Q: How can a binder grip a surface that mixes hydrophobic side chains, exposed backbone and charges of both signs? The target is a PaaI family thioesterase from Alphaproteobacteria.

Target sequence: MSAPGEGQTGLEILTEWKASGKAPGFAGLLGFSVADFGPGYAHLDCPIRPEHANLMKGVHGGVMAGLMDAVTGCALLTLLGSNERFATTDLQVRYLKGAPSDAKRLRAEADIVHRGRTLCVAETRVCSPDGTVHARGSASMMIRPVKRASEDG

The starting design, a 92-residue minibinder: SEEDRKEDLQGQIGQTWVDMRDAARRDPKVKAQMMEKLHDLLLLARAGASLADAEKALDDIVKALGSDSSPEAKEFVALAKRLVELYKQFKQ

Here is the predicted structure of the unmutated complex.
């Protein structure tokens, strides 16, 4: 998930995304939309398209991983000011149950479980509308404050 | 340093938000009302709201939950007070 735009907080970015339906960057490429968010959590939806299919006519695991990566970043964005950026340092995914390629939609949910000075950790999962959990995971992210540059560095 | 102090306070603020979310979730009676008030407070803080606005939001939380004896409601109110104190320190 990319950093907030110039002068925007993470909450402002998510609010605009939800209202407009225009997902930024990679989330737009995969067709993610914001379902809900609040303090330290976010939910994203991914309507399933034929382009999401793997060779076995199921939803590609990479779609679920991409959704989990995006939703954990969104959950952290709810806690970031306009002067903060972050980078994901690891994403761990455990696939539990496949989703059929004719699934209508998947939902990813993430909760921030630790918001340290620089290290942040989220838990996440991908579910279908009937409550089936298809994948679980976690992400570690590092906050990178925006600071004034010195001459040397 | 001042940068280190502010970064540390931002972490404590963020974790306090997380703890408030968790407390609200543990009591279904409190959950929807408190998550909405917490979301409102977060939006005020992000919009550059004054400390007076933050204290008013805290008053609203205390009025809504101050007589509720449940451990989750007491924890939520205590965390909201801590959040306002952390914001005061951050704005110094």
């Amino acid at each position: 998930m990319s950093a907030p735009g110039e002068g925007q907080t993470g909450l402002e970015i998510l609010t605009e995304w939800k209202a407009s339906g225009k997902a930024p960057g990679f989330a737009g490429l995969l067709g993610f939309s914001v379902a809900d968010f609040g303090p330290g959590y976010a939910h994203l939806d991914c309507p399933i398209r034929p382009e999401h299919a793997n060779l076995m006519k199921g939803v590609h695991g990479g779609v679920m991983a991409g959704l989990m990566d995006a939703v954990t970043g969104c959950a952290l964005l709810t806690l970031l000011g306009s002067n903060e950026r972050f980078a994901t340092t690891d994403l761990q995914v455990r696939y539990l149950k496949g989703a059929p390629s004719d699934a209508k939609r998947l939902r990813a949910e993430a909760d921030i479980v630790h918001r340290g000075r620089t290290l942040c950790v989220a838990e996440t999962r991908v579910c279908s509308p009937d409550g089936t959990v298809h994948a679980r995971g976690s992400a570690s992210m590092m906050i990178r404050p925006v600071k004034r540059a010195s001459e040397d560095g | 340093s001042e940068e280190d102090r502010k970064e540390d306070l931002q972490g404590q603020i963020g974790q306090t938000w997380v703890d408030m979310r968790d407390a609200a979730r543990r009591d279904p009676k409190v959950k929807a009302q408190m998550m909405e008030k917490l979301h409102d407070l977060l939006l005020l803080a992000r919009a550059g709201a004054s400390l007076a606005d933050a204290e008013k939001a805290l008053d609203d939380i205390v009025k809504a939950l101050g007589s509720d004896s449940s451990p989750e409601a007491k924890e939520f109110v205590a965390l909201a007070k801590r959040l306002v104190e952390l914001y005061k320190q951050f704005k110094q």

A: It has to cover the greasy parts while giving polar groups suitable partners, here using its first two helices. The structures are computed rather than measured, so every effect on binding is a prediction. Each mutant edits the template, the best binder so far.

Q: What does Glu7→Gln + Gly11→Asp + His39→Val + Arg46→Ile do?

A: The mutant is far less likely to bind, by the model, and has no reliable placement. In helix 1, Glu7 had salt bridges to target Arg117 and Lys147, which neutral Gln cannot make, and Gly11 grazed the target's 115–117 stretch. In helix 2, His39 had no steady partner and Arg46 brushed target Thr9. No single edit can be blamed.

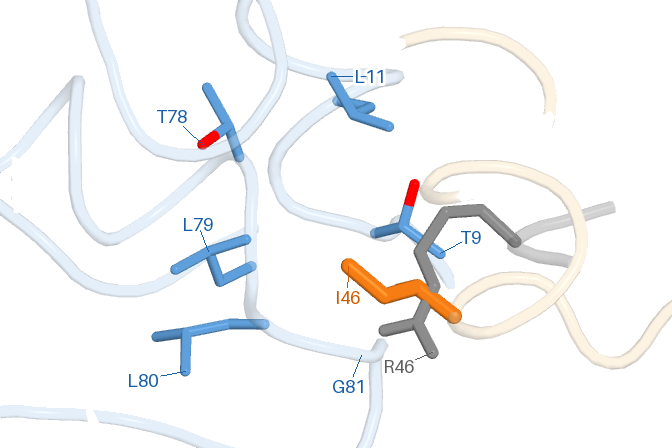
Arg46→Ile, overlaid on the earlier pose near target Thr9, Leu11 and Leu79, with the old side chain gray, the new orange and target residues blue. Dashes in these pictures mark polar contacts in a single prediction; a bond that most other predictions lack is treated as absent in the text.

Q: And Glu3→Gln + Arg21→Phe + Leu43→Val?

A: It comes out far behind in the prediction, with no dependable pose. Glu3 paired with target Lys147, while Arg21, in helix 1, hydrogen-bonded to the backbone of target Gly40 and Ile112. The replacements can do neither job, which may matter more than shortening Leu43, a residue without steady contacts.

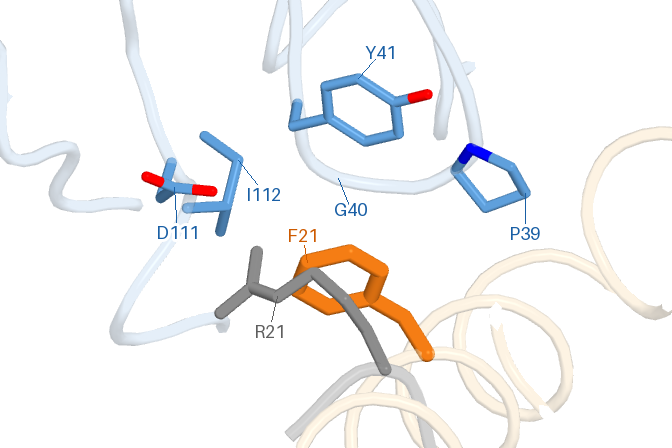
Arg21→Phe near target Gly40, Tyr41, Asp111 and Ile112.

Q: What about Arg46→Gln alone?

A: The modelled interface deteriorates sharply, and the binder finds no convincing position. Arg46 only skimmed target Thr9, so its contacts don't explain such a loss.

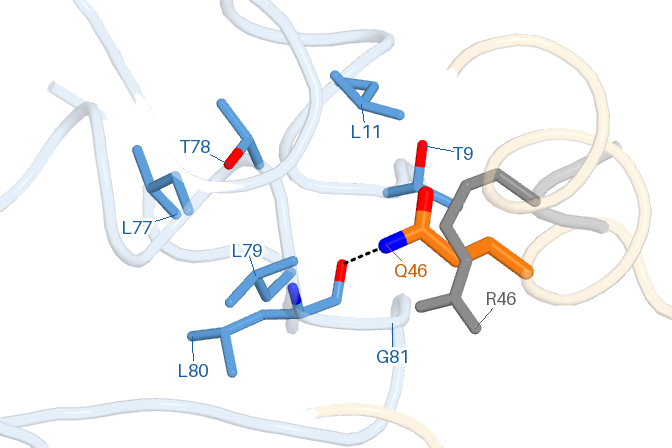
Arg46→Gln near target Thr9, Leu11 and Leu79.

Q: How does Met35→Lys fare?

A: It comes out ahead in the prediction and becomes the template. Met35, in helix 2, grazed target Tyr41, and Lys has no steady partner in this structure, leaving the gain unexplained.

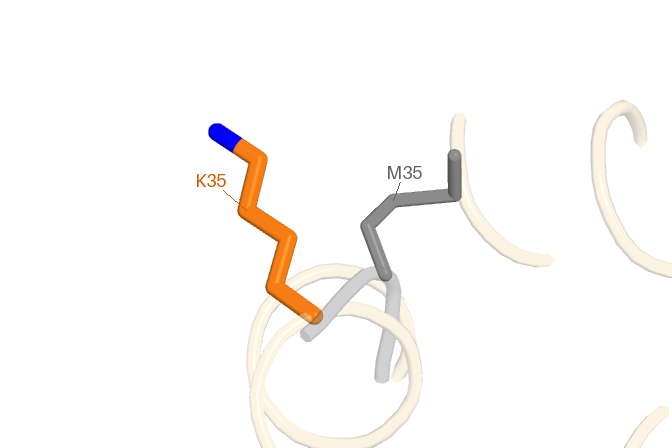
Met35→Lys, with the old binder overlaid on the new pose and no target residue near enough to draw.

Q: What happens with Glu7→Ala + Trp17→Met + Ser69→Ala?

A: The modelled interface improves, and all three edits are carried forward. Ala7 gives up the salt bridge but still rests against target Arg117. Met17, in helix 1, keeps Trp's contact with target Pro39 but here misses Leu79, while binder Leu42 gains target Thr78. Loop residue 69 has no steady contact either way. Smaller side chains may let the helices settle better, though no edit is isolated.

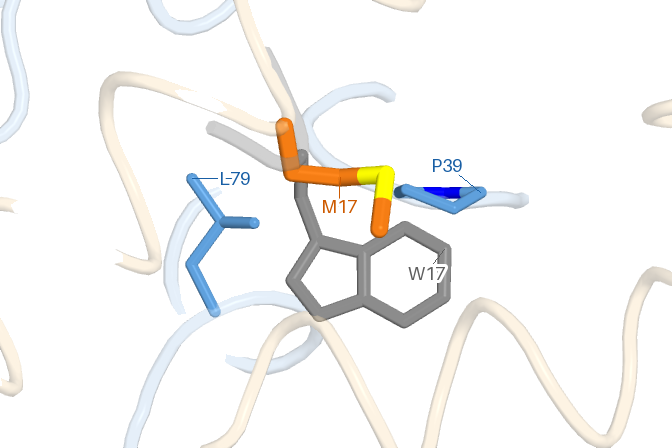
Trp17→Met beside target Pro39 and Leu79.

Q: And Arg26→Ala + Leu38→Phe + Leu42→Ala + Arg46→Leu?

A: This mutant is more likely to bind, by the model, and is the new template. In helix 2, Phe38 packs against target Pro39, which Leu only grazed, and Ala42 keeps just Pro39 from Leu's broader footprint. Arg46 had by now settled against the target, hydrogen-bonding to the Leu80 backbone. Leu46 loses that bond and lies against target Thr9, Leu11, Leu79 and Gly81. Binder His39 gains target Leu11 and Phe37, while position 26 stays out of contact. Together, the edits plausibly fit this hydrophobic patch better.

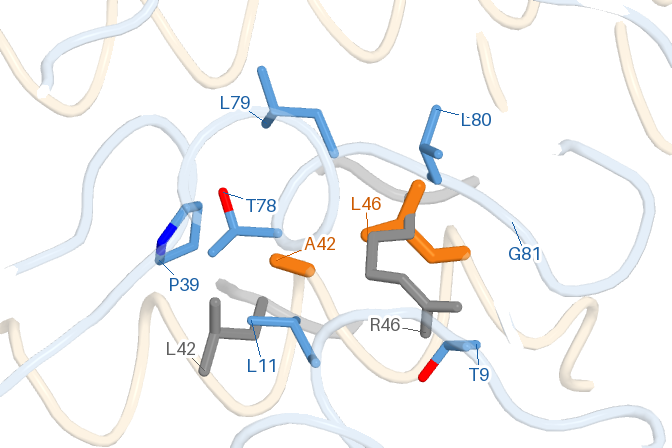
Arg46→Leu and Leu42→Ala near target Thr9, Leu11, Pro39 and Leu79.

Q: What does Asp4→Asn + Gln15→Arg + Met17→Asn give?

A: A mutant far behind in the prediction. In helix 1, Asn4 loses Asp's salt bridge to target Arg117, and Arg15 loses Gln's hydrogen bond to the target Arg115 backbone. Asn17 touches target Pro39 and Leu79, as Met does in this template, but sets a polar amide against nonpolar groups. Any of these could contribute.

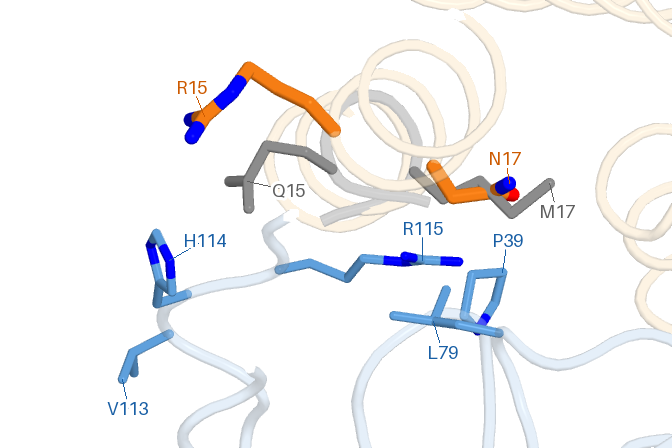
Met17→Asn and Gln15→Arg near target Pro39, Leu79 and Arg115.

Q: What about reversing an earlier edit, with Lys35→Met?

A: It comes out about level in the prediction, so Lys stays. In this template Lys35 forms a salt bridge with target Asp36, whereas Met merely brushes Tyr41. That bridge seems to add little, and the earlier advantage of Lys may depend on its surroundings.

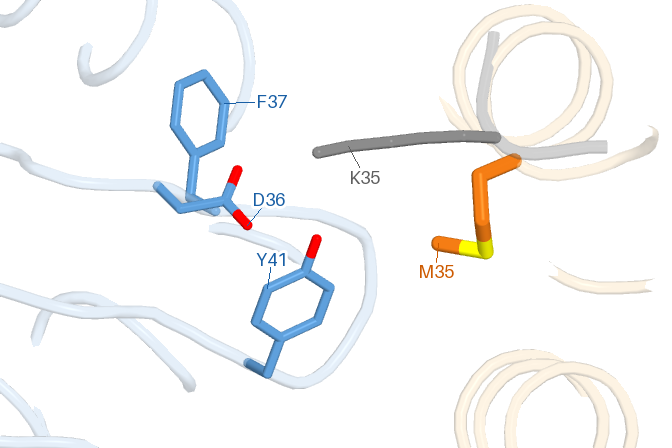
Lys35→Met near target Asp36, Phe37 and Tyr41.

Q: How does Val18→Phe + Arg21→Met + Leu46→Met turn out?

A: The modelled interface deteriorates greatly, and the binder shifts. Val18, in helix 1, touched target Ile112, while bulkier Phe also reaches Leu79 and residues 113–115. Met21 loses Arg's backbone hydrogen bonds, and Met46 lets go of target Leu11 and Leu79. New contacts form, but binder Asp4 and Ala7 leave target Arg117. The ring may be pushing the helix out of place.

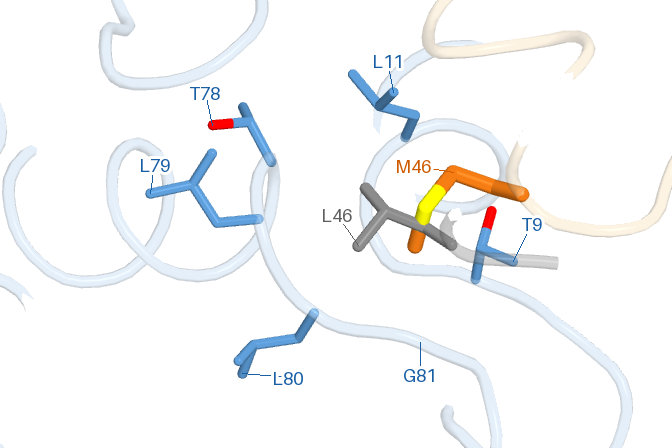
Leu46→Met near target Thr9, Leu11, Leu79 and Leu80.

Q: And Asp4→Trp + Ala7→Trp + Ala42→Met?

A: It is less likely to bind, by the model. Both rings lie against target Arg117, with Trp7 also bonding to its backbone and reaching Thr118 and Pro145, and Met42 adds target Leu11. Yet the salt bridges from binder Asp4 and Asp8 to Arg117 disappear, suggesting that extra packing does not replace charge pairing here.

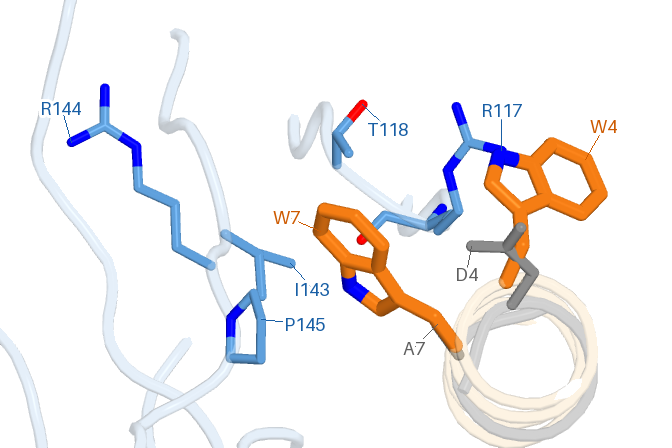
Ala7→Trp and Asp4→Trp near target Arg117, Thr118 and Pro145.

Q: What comes of Gln10→Ile + Lys35→Arg + Phe38→Arg + Leu46→Val?

A: The mutant falls behind in the prediction. Ile10, in helix 1, cannot keep Gln's hydrogen bond to target Asn83. Arg35 preserves the salt bridge to target Asp36, and Arg38 adds another but abandons Pro39. Shorter Val46 touches target Leu79 and Leu80 but misses Thr9 and Leu11. The added charge apparently does not make up for these losses.

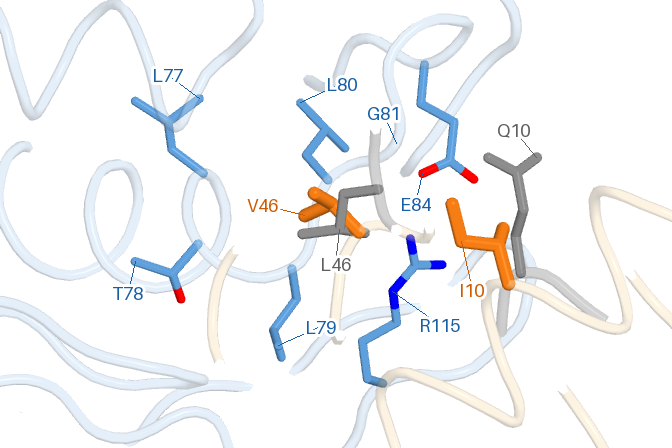
Leu46→Val and Gln10→Ile near target Leu79, Leu80, Glu84 and Arg115.

Q: What about Gln15→Val + Arg25→Lys + Leu46→Gln?

A: This one is much less likely to bind, by the model. Val15 touches target Arg115 without Gln's hydrogen bond, while Lys25, in helix 1, retains the salt bridge to target Asp111. Gln46 bonds to the target Thr78 backbone but places its amide against Leu11, Leu79 and Leu80. Gln also fared badly there on its own, making it a reasonable suspect.

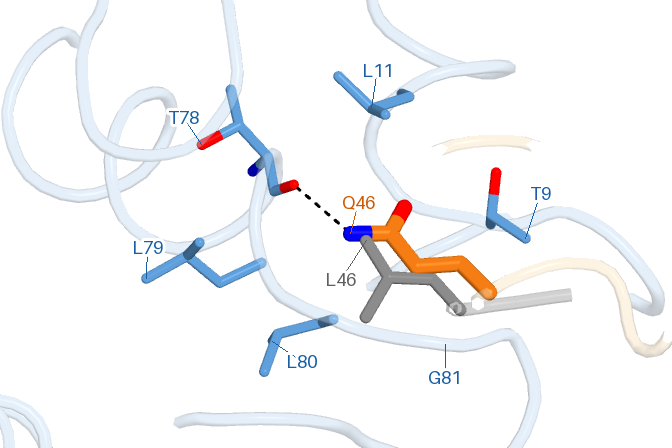
Leu46→Gln near target Leu11, Thr78, Leu79 and Leu80.

Q: What does Arg21→Thr do?

A: The modelled interface is essentially unchanged, and the template keeps Arg. Thr trades the bonds to target Gly40 and Ile112 for one to the Pro39 backbone, and it still touches Tyr41, now joined by binder Arg25. A hydrogen bond to the backbone may count for more here than length or charge.

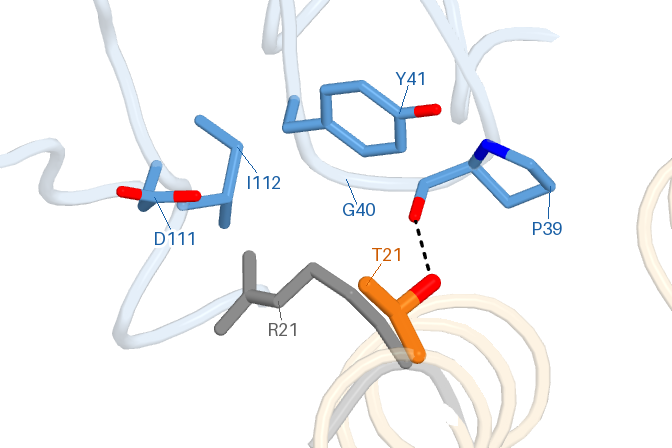
Arg21→Thr near target Pro39, Gly40, Tyr41 and Ile112.

Q: And Gly11→Pro + Arg25→Thr + Lys35→Val?

A: It comes out behind in the prediction. Pro11 presses on target Gly116 and Arg117, which Gly only skimmed, but proline can distort a helix, and binder Asp4 loses Arg117. Thr25 and Val35 forfeit the salt bridges to target Asp111 and Asp36, although binder Arg21 takes over the former. The disturbance around Arg117 is one possible cause.

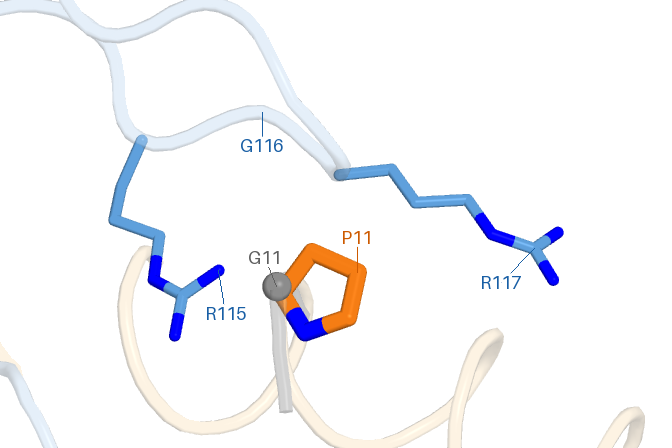
Gly11→Pro beside target Arg115, Gly116 and Arg117.

Q: How does Ala42→Arg fare?

A: The modelled interface deteriorates severely. Ala touched only target Pro39, whereas Arg reaches Leu11, Leu79 and Leu80 and bonds to the Thr78 and Leu80 backbone. Meanwhile, binder His39 loses target Phe37, and binder Leu43 loses Thr9. Placing a large charged group among leucines probably costs more than those bonds return.

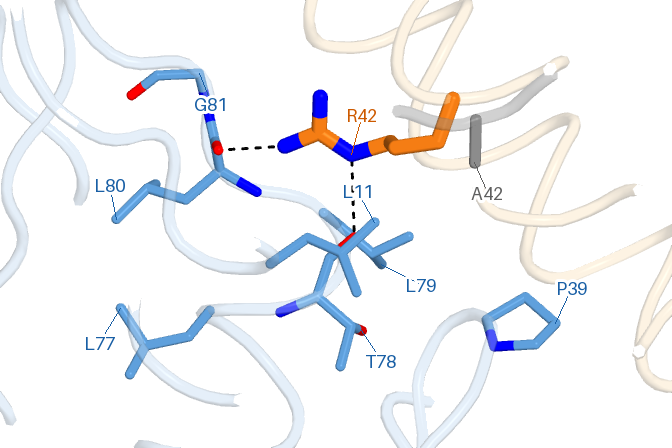
Ala42→Arg near target Leu11, Pro39, Thr78, Leu79 and Leu80.

Q: What happens with Ala7→Gln + Asp8→Arg + Gln10→Leu + Arg21→Phe?

A: By the model it is far less likely to bind, and no trustworthy pose emerges. Ala7 rested on target Arg117 and Asp8 paired with it, so Arg8 may bring repulsion. Leu10 and Phe21 cannot make the side-chain hydrogen bonds that reached target Asn83, Gly40 and Ile112. The effects cannot be separated.

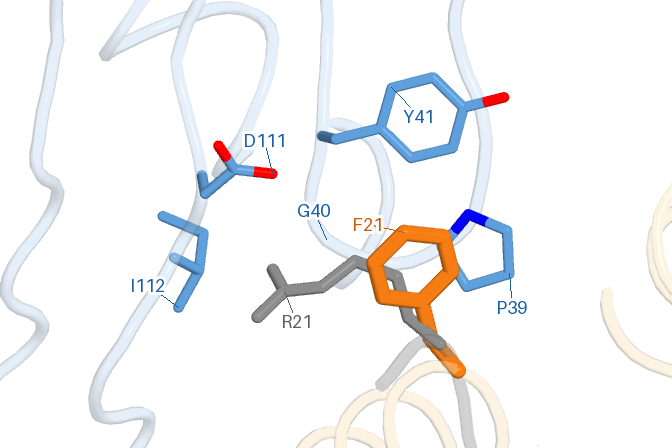
Arg21→Phe near target Pro39, Gly40, Asp111 and Ile112.

Q: Which design is best overall?

A: The template carrying Glu7→Ala + Trp17→Met + Arg26→Ala + Met35→Lys + Leu38→Phe + Leu42→Ala + Arg46→Leu + Ser69→Ala. It comes out far ahead of the start in the prediction, with a confidently modelled interface.

Its sequence: SEEDRKADLQGQIGQTMVDMRDAARADPKVKAQMKEKFHDLALLALAGASLADAEKALDDIVKALGSDASPEAKEFVALAKRLVELYKQFKQ

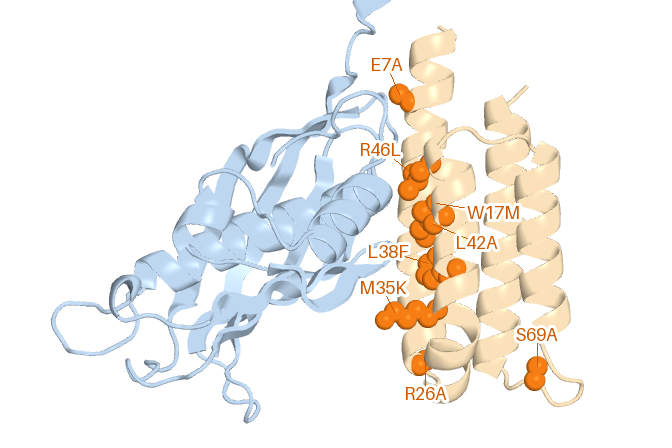
The final complex, with the target pale blue, the binder pale orange and side chains that differ from the start as orange spheres.

Q: So what does this target want from a binder?

A: The predictions favor well-fitted nonpolar side chains over target Leu11, Pro39 and Leu79: binder Met17, Phe38, Leu43 and Leu46, with a small Ala42 and His39 alongside. Along helix 1, they favor acidic Asp4 and Asp8 and a small Ala7 at target Arg117, compact Val18 at Ile112, and a positive residue at 25 facing Asp111. Hydrogen bonds come from binder Gln10, Gln15 and either Arg or Thr at 21, while position 35 accepts Lys or Met in this template.

The clearest edits to avoid are Arg at 42 and Gln at 46, each heavily penalized alone. Evidence from combined edits also argues, less firmly, against nonpolar residues at 21, bulk at 18, proline at 11 and removing the acids near target Arg117. Added contacts alone do not make a design more likely to bind in the model.